# Fitting a minibinder to a Streptomyces hydrolase

How can a small helical protein cover a greasy surface that is interrupted by positive charges? This site, on an alpha/beta fold hydrolase from Streptomyces, mixes leucines, prolines and aromatic rings with arginines across helices and loops. A binder has to shield the nonpolar parts from water without leaving charged groups buried and unpaired.

Target sequence: MADTARRLTVTSTGGARLATEIDGPEDGPAVVLVHGWTCNTTFWRPVTRRLIDAGHLVVVYDQRGHGNTPPTPGSCSVEALADDLCAVLAATLGDGQRAVVGGHSMGAMTVVAAATRSELRQRAAAALLCSTGTDRLTGESTVLPLRPGAWRRRGQRAFLRTRLPYGPLTPLSRRIIHHITLGPGASPGQVEAVARMVNACPRRARAEWGAVLADLDLADRVPRLDLPVAVVQGTADRLTPPVHAHRIHGRLPRPAGLTELPGIGHMTPVEAADTVAETLTALAKEHL

Starting minibinder, 63 residues: GISPVVVAVISILVDLAEEFKKGDGSEEDRQDLIRFIRMTQRAFKKYDKKAVRELEKLLKRLQ

A model of the two together, with the target as the first chain:
């Protein structure tokens, strides 16, 4: 955790209290980053390190029930995701200030969910969507080694919704997390970092958000995201396979590029931090 | 006992097997489920002998 980071609490709907961090040069082009399911702000560390070194002001926050943001029981919904992003934008950007907004997985779904919100339209000059999907998540996921169909959907739905604790990390649980989240070339350090973060997510929050993901349908909001949007996708992503990136890219009103990363899994900001940071910086240079 | 991640995996397999017994699955679905259970046994073999035995019981119920 950087000694120069400023920490604040951003209030949102339902009384949510979002743990938020701002770091980097105060006058730098701003980037706001949204983590996904079972993650926290440390997920972005490989990317934020690069962005700060490149002169960016960077904002990260913990989603409800993740990291240092307490749960708000009964509030998990796509509208809560959008409310929270808008609250963070309003609290962290000055009058007339705009940012590039990047999201990963559920964090990218957050950007899509907010497509028609006035705060997003006023504040986001461009967006990056990493490793995500807007609908049919249980149908398209390839986590379970079953043929496509109702049985695979049922199993993948159960996976998302389970309230069972993951328990302490073991060599087996690390292999399972590696299979689900990371590409075959991920380093042991990357596996360990992701496994610790995923394991630290409180199981009730994980299950409540997993239920939102199991029923997610934001496809009709993609054409409403009327700003430049880049998409980054790993080819080995089992949670949100490349078909999602192609669907999203084809429906964006202002596509700013689709980058497919051979052999990279679901955790693109960890596995391909250089590419993610370079994409964010390029969007900022073009649109801020 | 069995680790909680292993319990979560076995719970998914049990749920799928129960759905099959309701009679809405094909012979092809049964073979897919058997292959998934056997793959899971191989992955667990060096880590959790109790989990392998529980999965063997599930295989016997599917025949």
């Amino acid at each position: 955790m950087a000694d120069t980071a400023r920490r604040l609490t951003v209030t949102s709907t339902g009384g949510a209290r979002l743990a938020t961090e701002i770091d980097g040069p105060e006058d730098g082009p701003a980037v706001v980053l949204v983590h996904g399911w079972t993650c926290n702000t440390t997920f972005w560390r490989p990317v934020t390190r690069r962005l700060i070194d490149a002169g960016h002001l960077v904002v990260v926050y913990d989603q409800r029930g993740h990291g240092n943001t307490p749960p708000t029981p009964g509030s998990c919904s796509v509208e809560a995701l959008a409310d929270d992003l808008c609250a963070v934008l309003a609290a962290t950007l000055g009058d007339g200030q705009r940012a590039v907004v990047g999201g990963h997985s559920m964090g990218a779904m957050t950007v899509v969910a907010a497509a028609t919100r006035s705060e997003l339209r006023q504040r986001a000059a461009a967006a990056l969507l990493c490793s995500t999907g807007t609908d049919r998540l249980t149908g398209e996921s390839t986590v379970l080694p079953l043929r496509p169909g109702a049985w695979r959907r049922r199993g993948q739905r159960a996976f998302l919704r389970t309230r069972l604790p993951y328990g302490p990390l073991t060599p087996l649980s690390r292999r399972i997390i590696h299979h689900i989240t990371l590409g075959p070339g991920a380093s042991p350090g990357q596996v360990e970092a992701v496994a610790r973060m995923v394991n630290a997510c409180p199981r009730r929050a994980r299950a409540e958000w997993g239920a939102v993901l199991a029923d997610l349908d934001l496809a009709d909001r993609v054409p409403r995201l009327d700003l430049p949007v880049a998409v980054v996708q790993g080819t080995a992503d089992r949670l949100t396979p490349p078909v999602h990136a192609h669907r999203i890219h084809g429906r964006l009103p202002r596509p700013a590029g689709l980058t497919e990363l051979p052999g990279i899994g679901h955790m693109t900001p960890v596995e391909a931090a250089d590419t993610v940071a370079e994409t964010l910086t390029a969007l900022a240079k073009e649109h801020l | 006992g069995i680790s909680p991640v292993v319990v979560a995996v076995i719970s998914i397999l049990v749920d799928l097997a129960e759905e099959f017994k309701k009679g809405d699955g094909s012979e092809e679905d049964r073979q897919d489920l058997i292959r998934f259970i056997r793959m899971t046994q191989r992955a667990f073999k060096k880590y959790d002998k109790k989990a392998v035995r529980e999965l063997e019981k599930l295989l016997k119920r599917l025949q």

Nothing here is measured in a laboratory: all structures and effects on binding come from computation. Each round makes a replacement in the working design, the best binder so far, and is judged against it.

## Round 1: Y47M

Q: If the Y47M variant were built, would it bind the target better than the working design?

A: Probably not; it is predicted to fall short. Y47, in the binder's second helix, rests against target P171, L172 and R175. With methionine the complex cannot be modelled reliably, so the new contacts are unknown. A flexible chain may be a poor substitute for a broad ring.

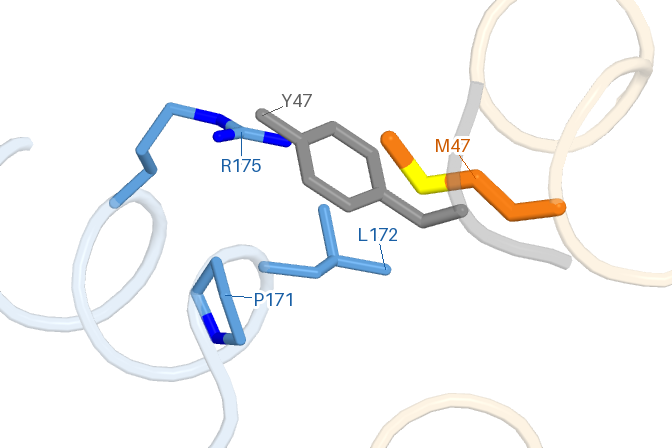
Y47M beside target P171, L172 and R175, with the old side chain gray, the new one orange and target residues blue. Here and below, any dashes link polar atoms that lie close in one sampled model; the text follows the consensus of the predictions, so the two can differ.

## Round 2: E19D

Q: Does the E19D variant gain or lose affinity?

A: It loses affinity, by prediction. E19, in the binder's first helix, lies against target W151 and forms a salt bridge with R154. Aspartate holds the same charge closer to the backbone, perhaps awkwardly, but the variant's placement is too uncertain to tell.

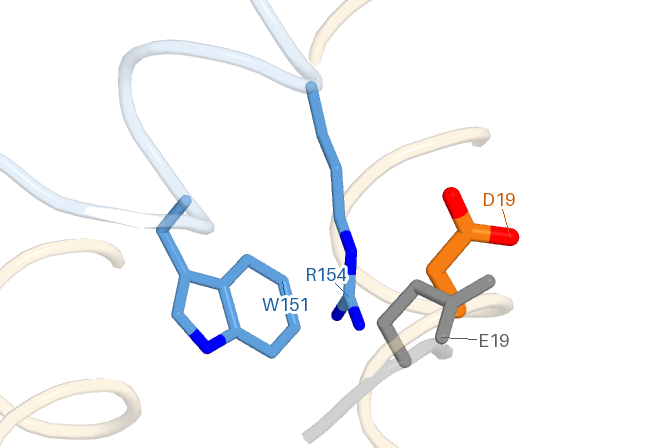
E19D near target W151 and R154.

## Round 3: L16I

Q: Tighter or looser binding after L16I?

A: Looser, the model suggests. L16, in the binder's first helix, nestles against target W151, R154 and G155. Isoleucine is the same size but branches nearer the backbone, which may spoil the fit. No dependable arrangement emerges to check this.

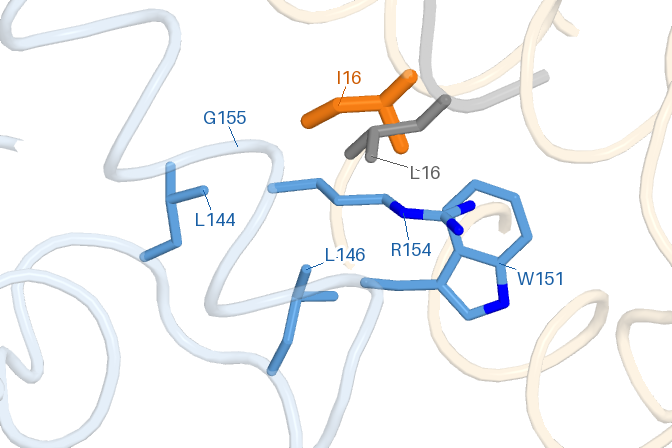
L16I among target L144, L146, W151, R154 and G155.

## Round 4: E19G

Q: Does E19G weaken or strengthen binding?

A: It strengthens predicted binding greatly, and E19G enters the working design. Glycine gives up the glutamate's packing and salt bridge, only grazing target W151 and R154, while binder D15 now pairs with R154. Since aspartate also does poorly, an acidic side chain at 19 may cost more than it returns. The contacts alone do not explain so large a gain.

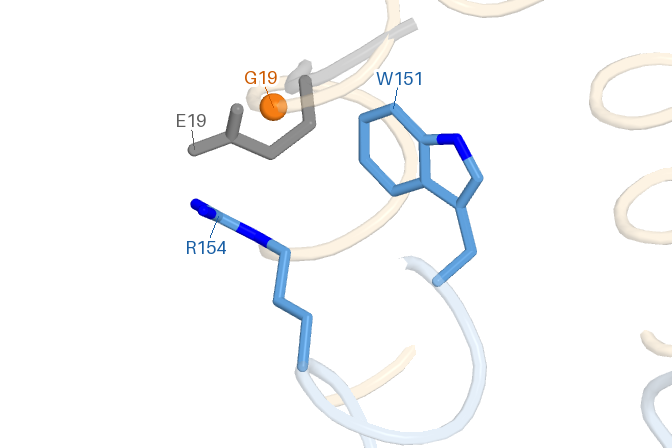
E19G beside target W151 and R154.

## Round 5: D15M

Q: Would a D15M variant outdo the working design at binding?

A: Probably not; they are predicted to be about even, and D15 stays. Methionine, here in the binder's first helix, drops the salt bridge to target R154 and merely brushes R154, G155 and A158. The bridge seems to add little, perhaps because water competes for both charges.

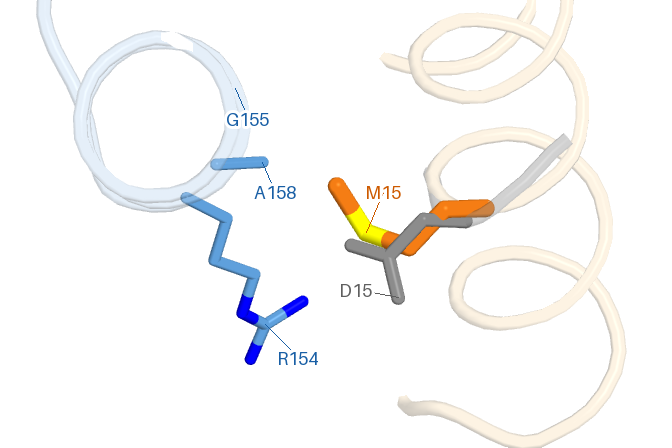
D15M near target R154, G155 and A158.

## Round 6: S11Y

Q: Is affinity gained or lost with S11Y?

A: Lost, according to the calculation. S11, in the binder's first helix, hardly reaches target L164, whereas tyrosine leans on it. Covering a leucine would ordinarily help, so the contacts leave this loss unexplained.

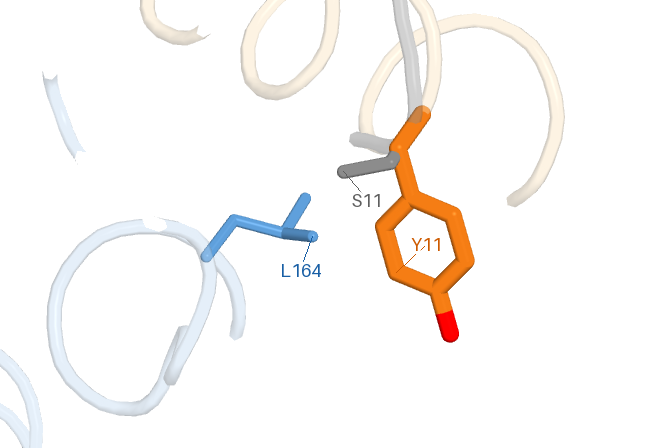
S11Y next to target L164.

## Round 7: Y47N

Q: Does Y47N make binding tighter or looser?

A: Much looser, as modelled. In the working design, binder Y47 covers target P171 and L172. Asparagine reaches only L172, and binder D32 also loses touch with target L146. Together with the methionine result, this suggests a need for a broad aromatic face, a common partner for proline.

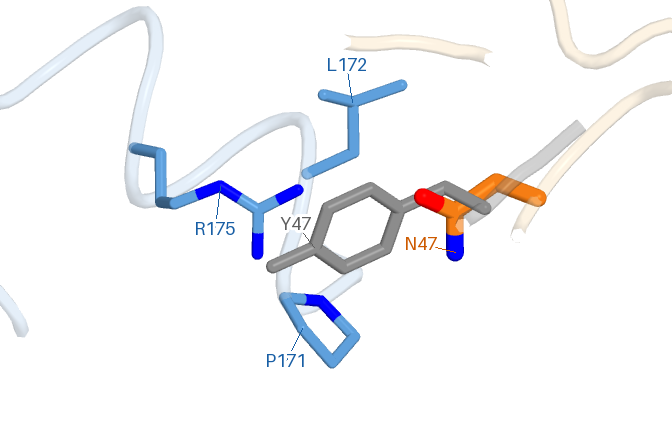
Y47N beside target P171, L172 and R175.

## Round 8: F44Y

Q: Is binding strengthened or weakened by F44Y?

A: It is predicted to weaken. F44, in the binder's second helix, sits against target L172. Tyrosine keeps that contact and reaches I176 too, but its hydroxyl may pay for leaving water without finding a hydrogen-bond partner among these nonpolar side chains.

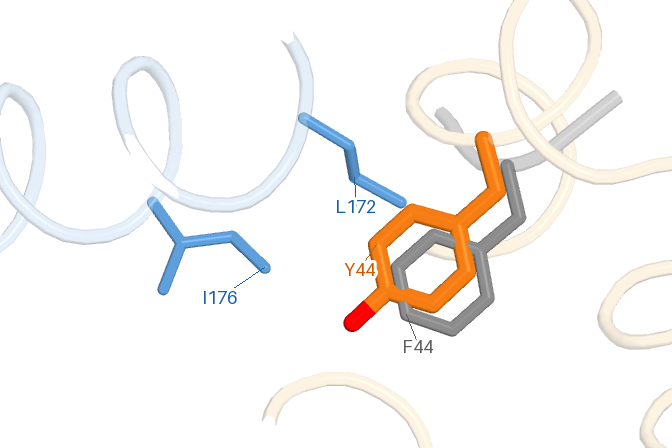
F44Y near target L172 and I176.

## Round 9: A8V

Q: Suppose the A8V variant were made: would it beat the working design?

A: Most likely, yes; predicted binding improves, and A8V is carried forward alongside E19G. A8, in the binder's first helix, meets target L164. Valine keeps that contact and extends to Y166, while binder F44 gains contact with target I176. The modest extra bulk plausibly fills space against the target's loop.

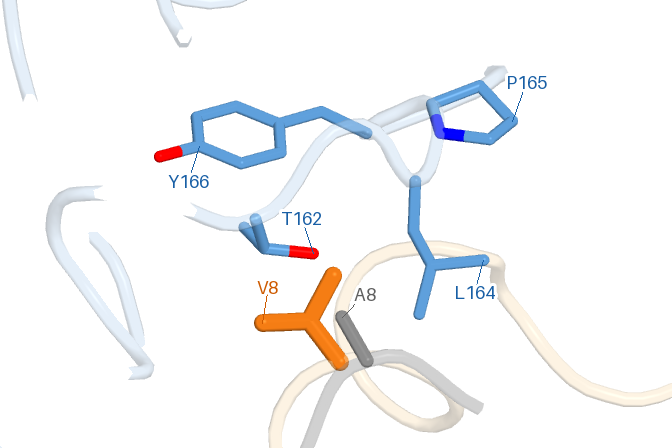
A8V beside target T162, L164, P165 and Y166.

## Round 10: L16F

Q: Does the L16F variant gain affinity or lose it?

A: It loses a great deal of predicted affinity. Phenylalanine keeps leucine's contacts with target W151, R154 and G155 and adds L146. However, binder I12 parts from target G155, and binder E28 loses its salt bridge to target R147. The ring may be too bulky to let its neighbors settle.

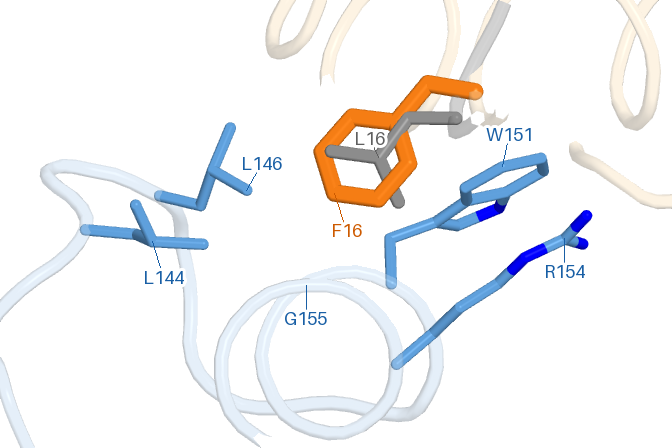
L16F among target L144, L146, W151, R154 and G155.

## Round 11: L16E

Q: Tighter or looser with L16E?

A: Far looser, in the prediction. Glutamate lies along target R154 and forms a salt bridge with it, but abandons W151 and G155. The binder shifts: its I2 meets target Y166, including a backbone hydrogen bond, and S173, while its P4 leaves target Y166, G167 and P168. A charge pair apparently cannot stand in for leucine's nonpolar fit.

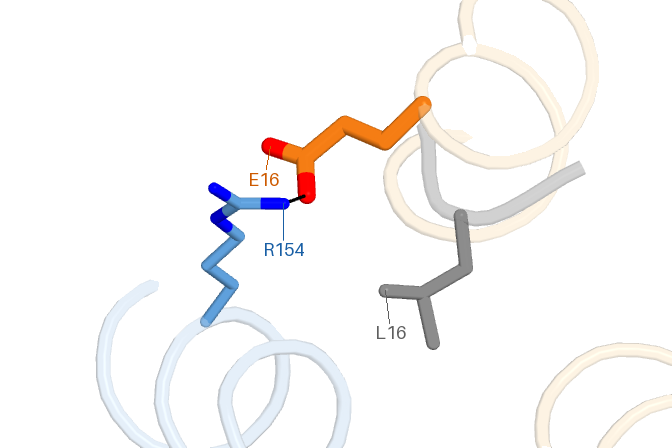
L16E near target R154, with the old binder laid onto the new pose.

## Round 12: F20M

Q: Does F20M weaken or strengthen the interaction?

A: It strengthens computed binding, so F20M joins the working design. Both side chains, in the binder's first helix, lie against target W151. Flexible, sulfur-bearing methionine may adapt to the tryptophan better than a rigid ring does, though the unchanged partner offers no direct explanation.

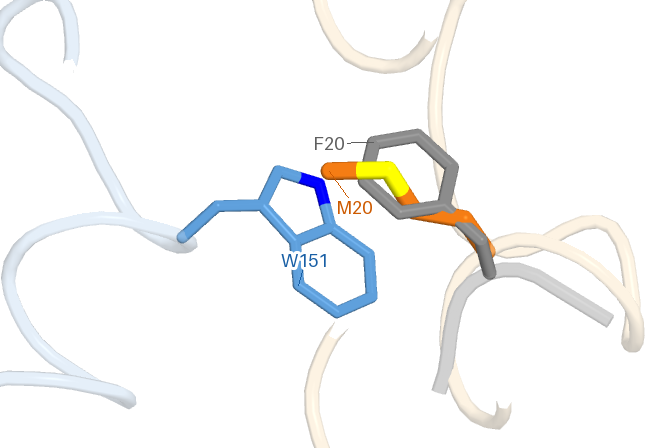
F20M against target W151.

## Round 13: P4E

Q: If built, would the P4E variant bind better than the working design?

A: Probably not; the model puts them about level, and P4 stays. At the start of the binder's first helix, P4 runs along the target loop from P165 to P168. Glutamate keeps P165, Y166 and G167 but loses P168. Its charge can probably remain in water.

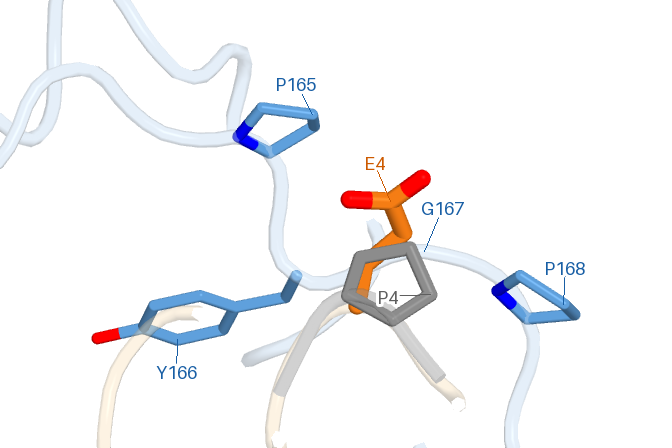
P4E beside target P165, Y166, G167 and P168.

## Round 14: D15Q

Q: Does D15Q bring a gain or a loss of affinity?

A: Neither; predicted affinity is essentially unchanged, and D15 remains. Glutamine gives up the salt bridge to target R154 and only skims A158, while binder P4 loses contact with target P165. As with methionine, the bridge appears dispensable.

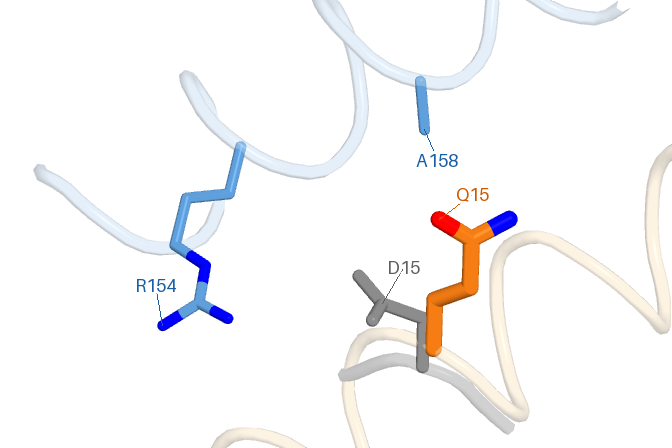
D15Q near target R154 and A158.

## Round 15: P4Q

Q: Is binding tighter or looser after P4Q?

A: Neither, really, in the model, so P4 is kept. Like glutamate, glutamine touches target P165, Y166 and G167 but misses P168. The similar results suggest that neither charge nor proline's ring matters much here.

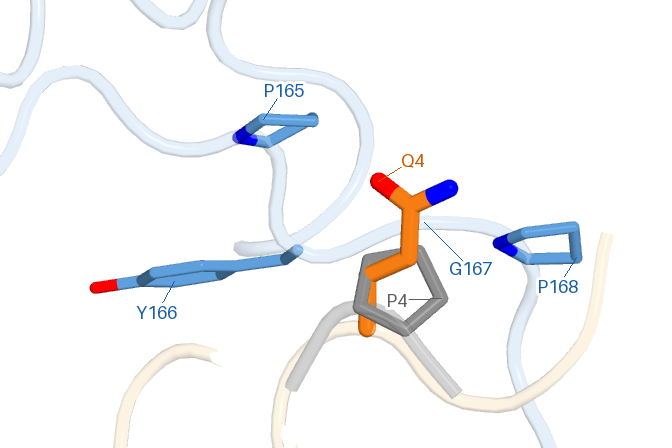
P4Q beside target P165, Y166, G167 and P168.

## What this target wants from a binder

The best design overall is A8V+E19G+F20M. It is predicted to bind far better than the starting design, and its interface is modelled with confidence.

Final sequence: GISPVVVVVISILVDLAEGMKKGDGSEEDRQDLIRFIRMTQRAFKKYDKKAVRELEKLLKRLQ

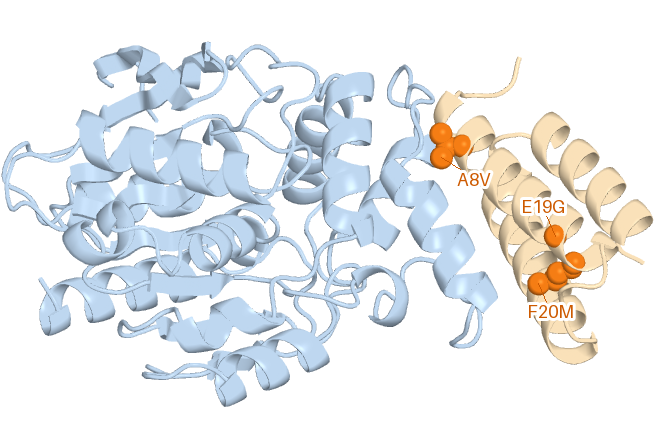
The whole final complex, with the target pale blue, the binder pale orange and the side chains that differ from the start as orange spheres.

On the binder's first helix, the predictions favor well-fitted nonpolar side chains: valine at 8 against target L164, leucine at 16 against W151, R154 and G155, and methionine at 20 against W151. At 19 they favor glycine over either acidic residue. On the second helix they favor aromatic rings, with phenylalanine at 44 against target L172 and I176, and tyrosine at 47 across P171, L172 and R175.

Other contacts in the final model go untested. Binder V5 and I12 add nonpolar packing, binder F36 and M39 meet the target loop around P145, and binder D29 and D32 engage target R147.

Binder positions 4 and 15 tolerate the replacements tried. The predictions argue against isoleucine, phenylalanine or glutamate at 16, tyrosine at 11 or 44, and giving up the ring at 47. Overall, they favor a close nonpolar fit over extra bulk or salt bridges to target R154.